Scientist: The target is a bacterial GNAT family N-acetyltransferase: MNQVSYVIRPLEREDREWVAHLLDQRWGSTQMVSRGRALYGHLLPGFVAERPLPPPEDELSEAPVDDDETEENPAVKMEKIGLLTYNVEDGECEIVTLDSLQERQGVGTALVDALKAAAKEAAEIKRIWLVTTNDNLAALKFWQKRDFELVTVHRNAIVQARRLKPQIPIIGMEGIPIRDELELEYHT

The starting design is a 68-residue minibinder: QNYGYNSPAGRAMRRAAQSVVVKVRPRPSGKTEEERRRAEEEGDDDDDIEITIYPASEYEELVREALQ

Backbone model:
Amino acid sequence: MNQVSYVIRPLEREDREWVAHLLDQRWGSTQMVSRGRALYGHLLPGFVAERPLPPPEDELSEAPVDDDETEENPAVKMEKIGLLTYNVEDGECEIVTLDSLQERQGVGTALVDALKAAAKEAAEIKRIWLVTTNDNLAALKFWQKRDFELVTVHRNAIVQARRLKPQIPIIGMEGIPIRDELELEYHT
Amino acid sequence: QNYGYNSPAGRAMRRAAQSVVVKVRPRPSGKTEEERRRAEEEGDDDDDIEITIYPASEYEELVREALQ
């Protein structure tokens, strides 16, 4: 399939159920561990990437309802194709999760660019930071290519994170034991 | 309870985020699928897209444009 146009917007309250299901599916729960504390990802602010789907031309479900003001055109159906969640503490913005549901569409990059734009407008935000695990070489490449810099290795941080989230696998990508968190940052 | 949500920085960030919408569209290229795949492996995967940031008031218009 060729690339298609899509939009990115801030998360809204109506998105929380979808976010909760996505995080359960991809990360095993809505609980995310950050600095030894639990965050609940479906309650975090964030951005969603979504693309419009054309309405079915042969459906007539848009017949007027018995409302006084039913002149709305059919709502454009949207397919959500990506998610970024973040947390602000002490003038720093942590990227908590980043999920792309369609490969090779630039979804991760566009979500990060949305966050960078917002953080640059918010004068109180001094940096954006994140951690990735030591086995995730693709993420390490991804973030550095987007002008994030590796600044700290938190040795054994995943050993401690398993106290809160024991479902974290022992062995990760490329057969590498998951042990450490690598911190990267972007100055705003 | 999420930390920092109601702090001054948290409110400022949420306010700034509400003003941001992004449109992404494919950039015309002469690359084959294999050339695009190879570019992704070398970290050049964003050459084939155009990312544009808009005020949030443009959201509905941008959705209609993305349908086309």

How does it sit?

Colleague: All structures and binding effects here are computed predictions, with no experimental measurement behind them. The binder's first strand pairs with a target strand, Val22 and Val24 making backbone hydrogen bonds to target Ile8 and Tyr6. Its first helix sets Met13 in a largely hydrophobic pocket, its third helix lies over target Pro52, and its loop residue Asp46 forms a salt bridge with target Arg146.

Scientist: What does p.Pro8Ala/p.Glu33Gln do, in the binder's first and second helices?

Colleague: Predicted binding is about the same. Neither position holds a steady contact afterward, and Glu33 only grazed target Met1 and Arg104 before. Binder Asn2 also lets go of target Tyr40 and Leu44, with no evident net cost. The start remains the working design.

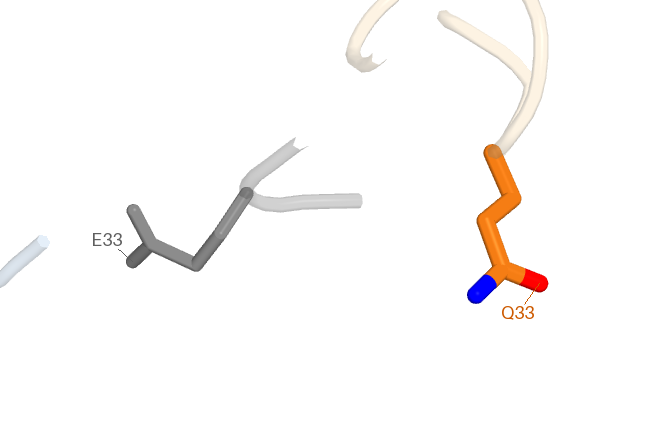
The p.Glu33Gln site, with the old binder overlaid on the new pose, the old side chain gray and the new orange; target residues, otherwise blue, are too distant to draw. Only one of the repeated predictions is pictured each time, with dashes for its possible hydrogen bonds; the text counts only contacts that most of the models share.

Scientist: And p.Val63Ile, in the third helix?

Colleague: The modelled interface deteriorates. Valine rests against target Pro52, Val76 and Met78, while isoleucine trades Val76 for Val7. Both are hydrophobic and beta-branched, so this patch may be sensitive to shape, down to an added carbon.

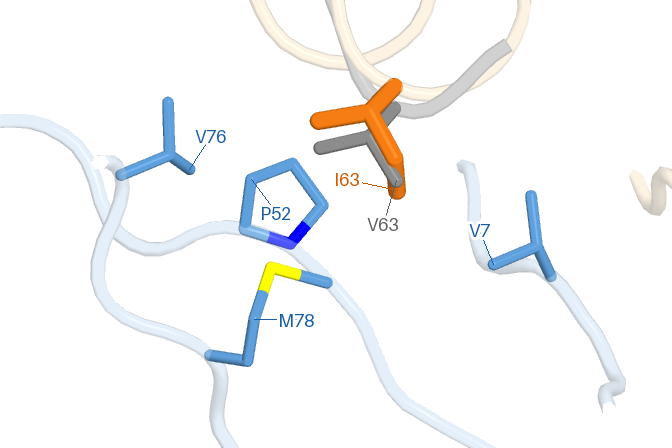
The p.Val63Ile swap with target Val7, Pro52, Val76 and Met78.

Scientist: What about p.Val24Ile, in the first strand?

Colleague: Predicted binding is far weaker. Val24 both hydrogen-bonds to and packs against target Tyr6. With isoleucine the binder cannot be placed reliably, so crowding of the paired strands is only a possible explanation.

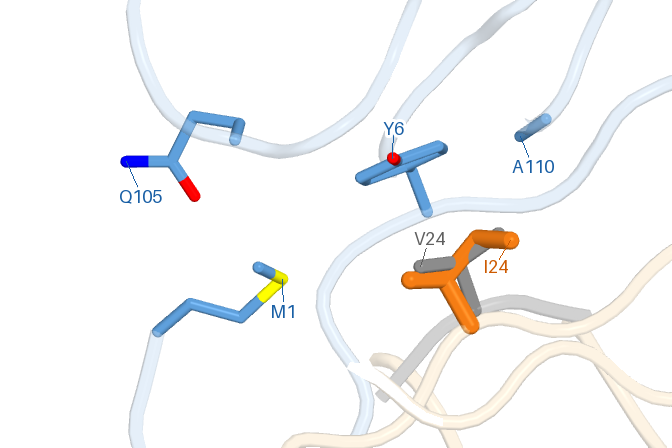
The p.Val24Ile swap with target Met1, Tyr6, Gln105 and Ala110.

Scientist: How does p.Pro8Lys/p.Ala66Leu fare, in the first and third helices?

Colleague: It is computed to be favorable and becomes the working design. Leu66 keeps alanine's contacts with target Ser5 and Pro52 and reaches Tyr6 and Val7 too. Lys8 brushes target Glu124, where proline had no steady partner, while binder Asn2 loses its contacts. Fuller hydrophobic packing and charge attraction could each help, but this step does not separate them.

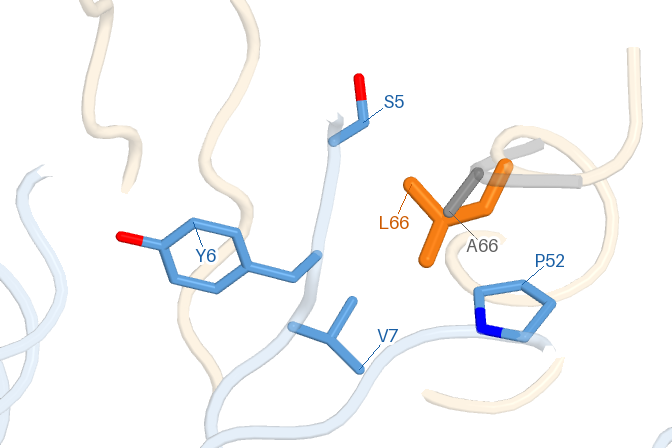
The p.Ala66Leu swap with target Ser5, Tyr6, Val7 and Pro52.

Scientist: And p.Met13Phe/p.Lys23Leu, in the first helix and strand?

Colleague: The modelled interface holds level, so neither swap is kept. Phenylalanine retains methionine's pocket of target Tyr86, Val88, Leu115, Ala118, Ala119 and Ile125, adding Cys93 and Ala122. Either residue at binder position 23 only skims target Tyr6 and Val7. The pocket seems to accept an aromatic ring without clearly rewarding it.

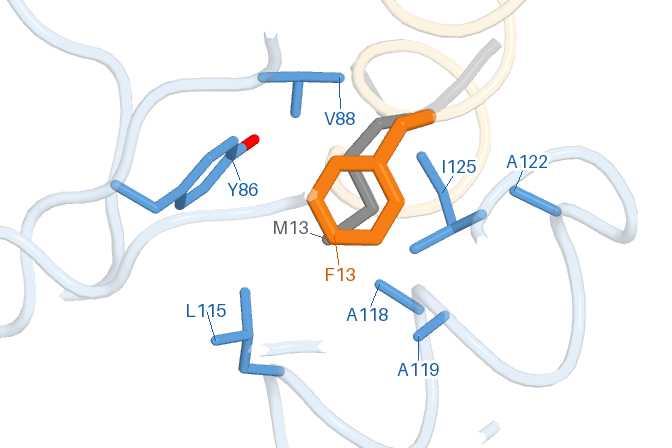
The p.Met13Phe swap among target Tyr86, Val88, Leu115, Ala118, Ala119, Ala122 and Ile125.

Scientist: What comes of p.Lys8Glu/p.Gly43Ser, in the first helix and a loop?

Colleague: The pair is computed to be unfavorable. Glu8 puts a negative charge near target Glu124, replacing a positive one, so repulsion is plausible. However, Ser43 also loses glycine's faint contact with target Lys141 and Lys145, and either swap could be responsible.

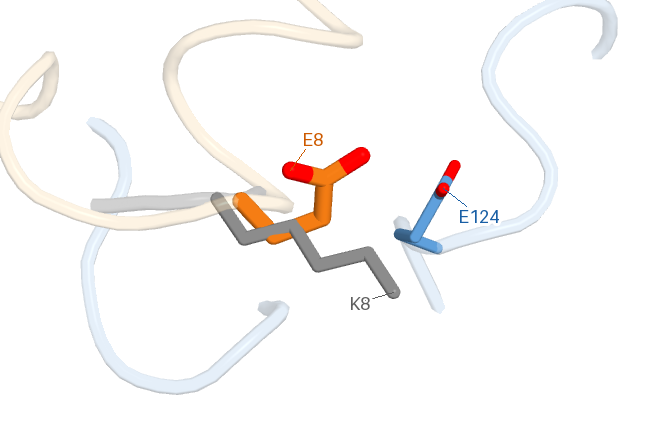
The p.Lys8Glu swap with target Glu124.

Scientist: And p.Val21Trp, in the first strand?

Colleague: The modelled interface deteriorates sharply. Valine only grazes target Ile8, yet tryptophan leaves no dependable pose. Its large ring may not fit beside the paired strands: a light contact need not mean spare room.

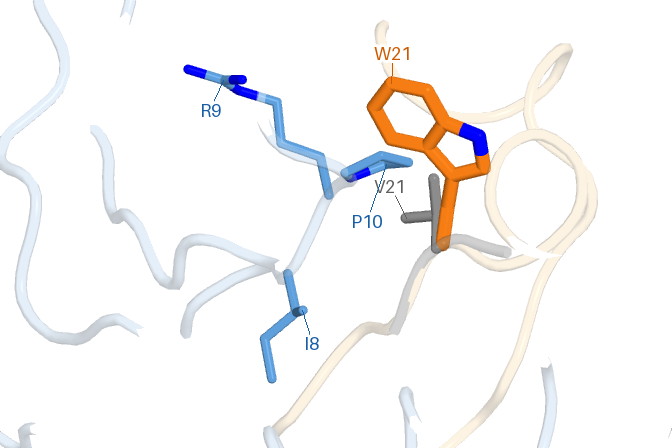
The p.Val21Trp swap with target Ile8, Arg9 and Pro10.

Scientist: What about p.Tyr3His/p.Gln18Val, in the opening loop and first helix?

Colleague: Predicted binding is weaker. In the working design, Tyr3 lies against target Leu39 and Leu44 and hydrogen-bonds to the Tyr40 backbone; histidine keeps none of this. Val18 only brushes target Pro10, where glutamine packed. The binder also shifts, with Met13 losing target Ile125 and Val20 losing Phe47 and Ala114. New contacts along target Ile8 to Pro10 apparently do not compensate, and neither swap can be blamed alone.

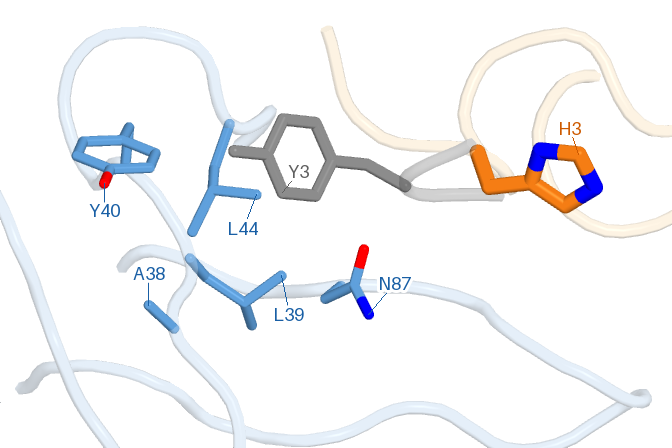
The p.Tyr3His swap with target Ala38, Leu39, Tyr40, Leu44 and Asn87.

Scientist: How does p.Gly10Phe do, in the first helix?

Colleague: It is computed to be neutral and is not kept. The ring packs against target Val88, which glycine scarcely reached. There appears to be room here, but little to gain by filling it.

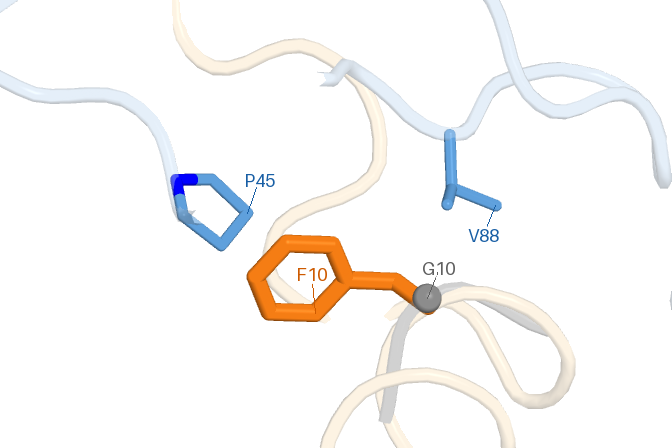
The p.Gly10Phe swap with target Pro45 and Val88.

Scientist: And p.Val20Ile, where the first strand begins?

Colleague: The modelled interface improves, making this the working design. Valine packed against target Phe47, Ala114, Ala117 and Ala118, whereas isoleucine only lightly meets Pro10, Phe47, Ala114 and Ala117. Binder Ile51 and Ile53 also lose target Thr109 and Ala117, respectively. Isoleucine suits nonpolar surroundings, but these contacts do not explain the gain.

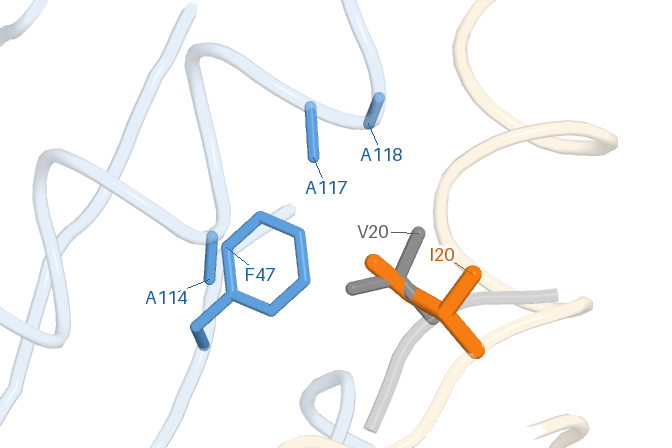
The p.Val20Ile swap with target Phe47, Ala114, Ala117 and Ala118.

Scientist: Further along that strand, what does p.Val22Tyr do?

Colleague: It is computed to be strongly unfavorable. Tyrosine preserves the backbone bond to target Ile8 and the packing against Ile8 and Ala114, and even adds Ala117 and a hydrogen bond to the Ala114 backbone. The contacts do not account for the loss; perhaps the bulky, polar-tipped ring strains a space suited to valine.

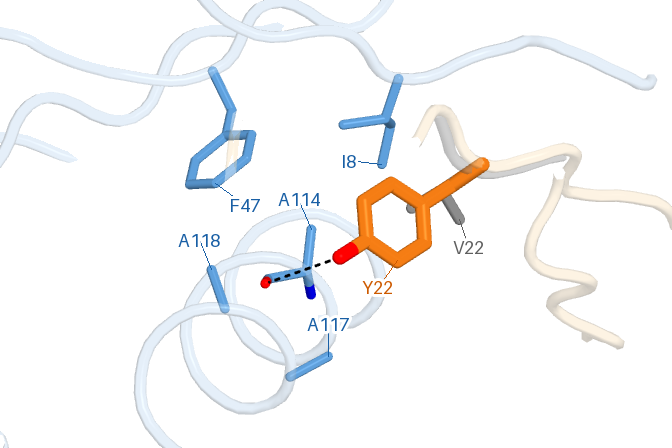
The p.Val22Tyr swap with target Ile8, Phe47, Ala114, Ala117 and Ala118.

Scientist: And next door, p.Lys23Glu?

Colleague: Predicted binding hardly changes, so lysine stays. Lysine skims target Tyr6 and Val7, glutamate only Tyr6. Tolerance of a charge reversal suggests this side chain contributes little.

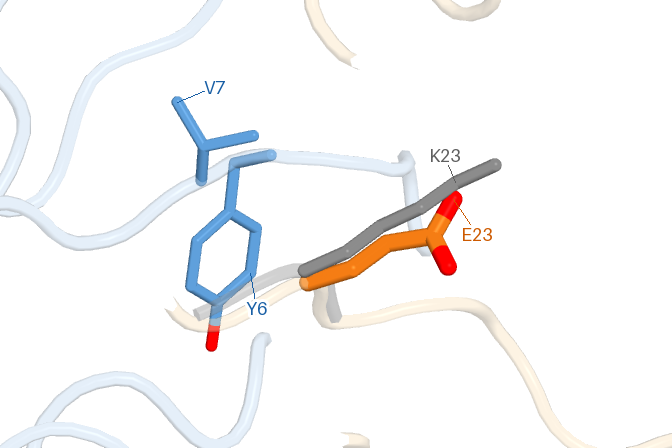
The p.Lys23Glu swap with target Tyr6 and Val7.

Scientist: What about p.Ser19Leu, at the end of the first helix?

Colleague: This step weakens predicted binding. Ser19 hydrogen-bonded to target Glu121 in the starting design but has no steady partner by now, and leucine finds none. Elsewhere, binder Lys8 loses target Glu124, while binder Ala16 and Glu40 gain packing. Nothing local explains the result, though an exposed hydrophobic side chain may be a liability.

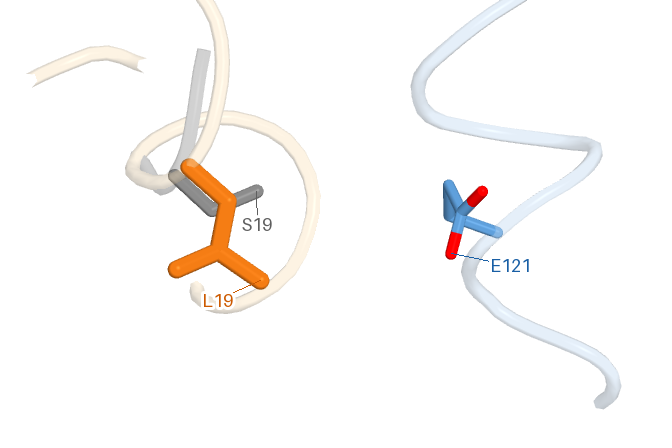
The p.Ser19Leu swap with target Glu121.

Scientist: How does p.Val22Tyr/p.Pro26Asn fare, both in the first strand?

Colleague: Predicted binding is much weaker. Val22 paired with target Ile8 and Pro26 rested on target Gln3 and Val4, but the variant has no trustworthy pose to compare. Tyr22 was already very unfavorable alone, and Asn26 does not rescue it.

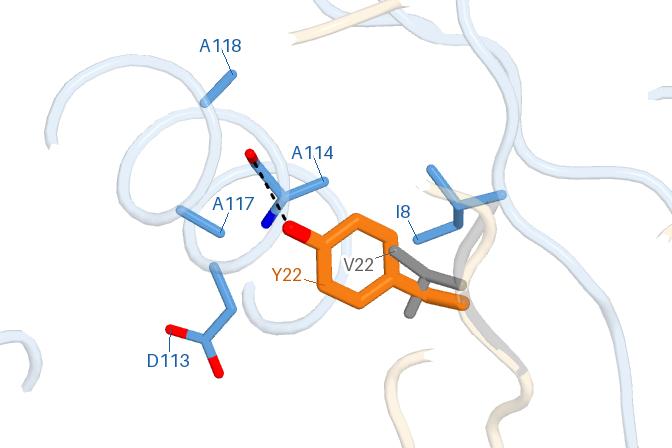
The p.Val22Tyr swap with target Ile8, Asp113, Ala114, Ala117 and Ala118.

Scientist: And p.Ser19Thr?

Colleague: The modelled interface deteriorates. Threonine reaches target Arg9, where serine had no lasting contact, but the binder shifts: Ile20 takes over the backbone bond to target Ile8 from Val22, and Lys8 loses target Glu124. Since leucine also fared worse, position 19 may prefer a small side chain.

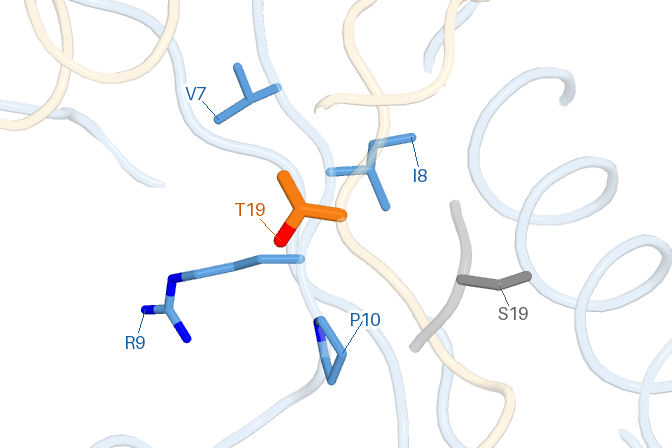
The p.Ser19Thr swap, with the old binder overlaid on the new pose, beside target Val7, Ile8, Arg9 and Pro10.

Scientist: What does p.Asp45Gln do, in the loop before the second strand?

Colleague: It is computed to make little difference and is not kept. Both side chains merely graze target Arg104, so the negative charge seems dispensable.

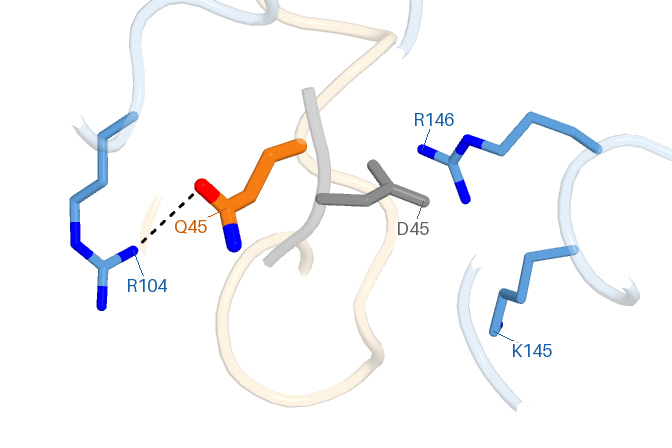
The p.Asp45Gln swap with target Arg104, Lys145 and Arg146.

Scientist: And p.Asp45Glu/p.Asp46Asn, in the same loop?

Colleague: Predicted binding stays about level, and the working design stands. Glu45 loses the faint contact with target Arg104. Asn46 still packs against target Thr109 but no longer hydrogen-bonds to it, and the salt bridge with target Arg146 becomes a hydrogen bond. A neutral polar partner may suffice there.

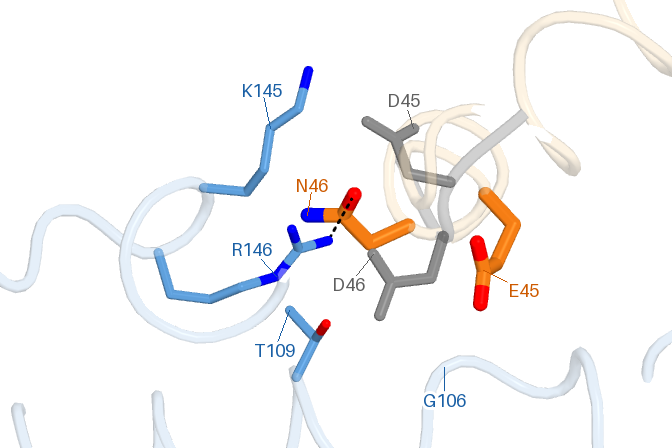
The p.Asp45Glu/p.Asp46Asn swaps with target Gly106, Thr109, Lys145 and Arg146.

Scientist: Which design comes out best overall?

Colleague: The one carrying p.Pro8Lys/p.Val20Ile/p.Ala66Leu: QNYGYNSKAGRAMRRAAQSIVVKVRPRPSGKTEEERRRAEEEGDDDDDIEITIYPASEYEELVRELLQ

Its predicted binding is far stronger than the starting design's, and its interface is modelled with confidence.

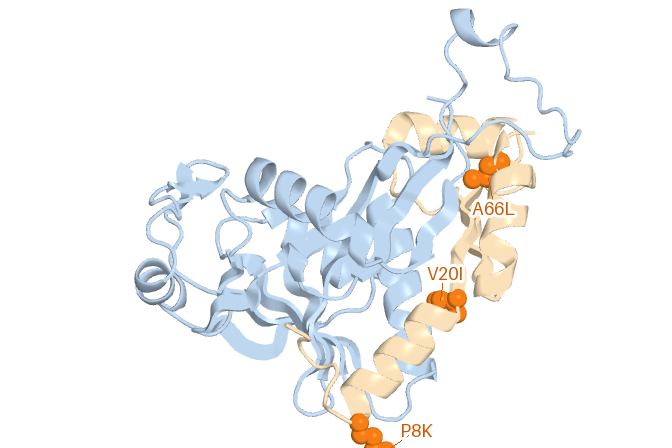
The final complex, with the target pale blue, the binder pale orange and the side chains changed by p.Pro8Lys/p.Val20Ile/p.Ala66Leu as orange spheres.

Scientist: So what does this target want from a binder?

Colleague: The predictions favor a strand paired with target Tyr6 and Ile8 through compact valines at binder positions 24 and 22, with isoleucine at 20. They favor a large hydrophobic residue at 13, methionine or apparently phenylalanine, in the pocket around target Tyr86 and Leu115. Leu66 against target Ser5, Tyr6 and Pro52 and Lys8 beside target Glu124 are favored as a pair. Around these, the best model keeps Tyr3 on target Leu39 and Leu44, Val63 on target Met78, Tyr59 by target Arg9 and Glu50, and a hydrogen-bond acceptor at 46 facing target Arg146.

They disfavor large aromatics at binder positions 21 and 22, isoleucine at 24 or 63, leucine or threonine at 19, and possibly a negative charge at 8. Positions 10, 23 and 45 tolerate the swaps tried without benefit. In these predictions, fit along the paired strand seems to matter more than added contact.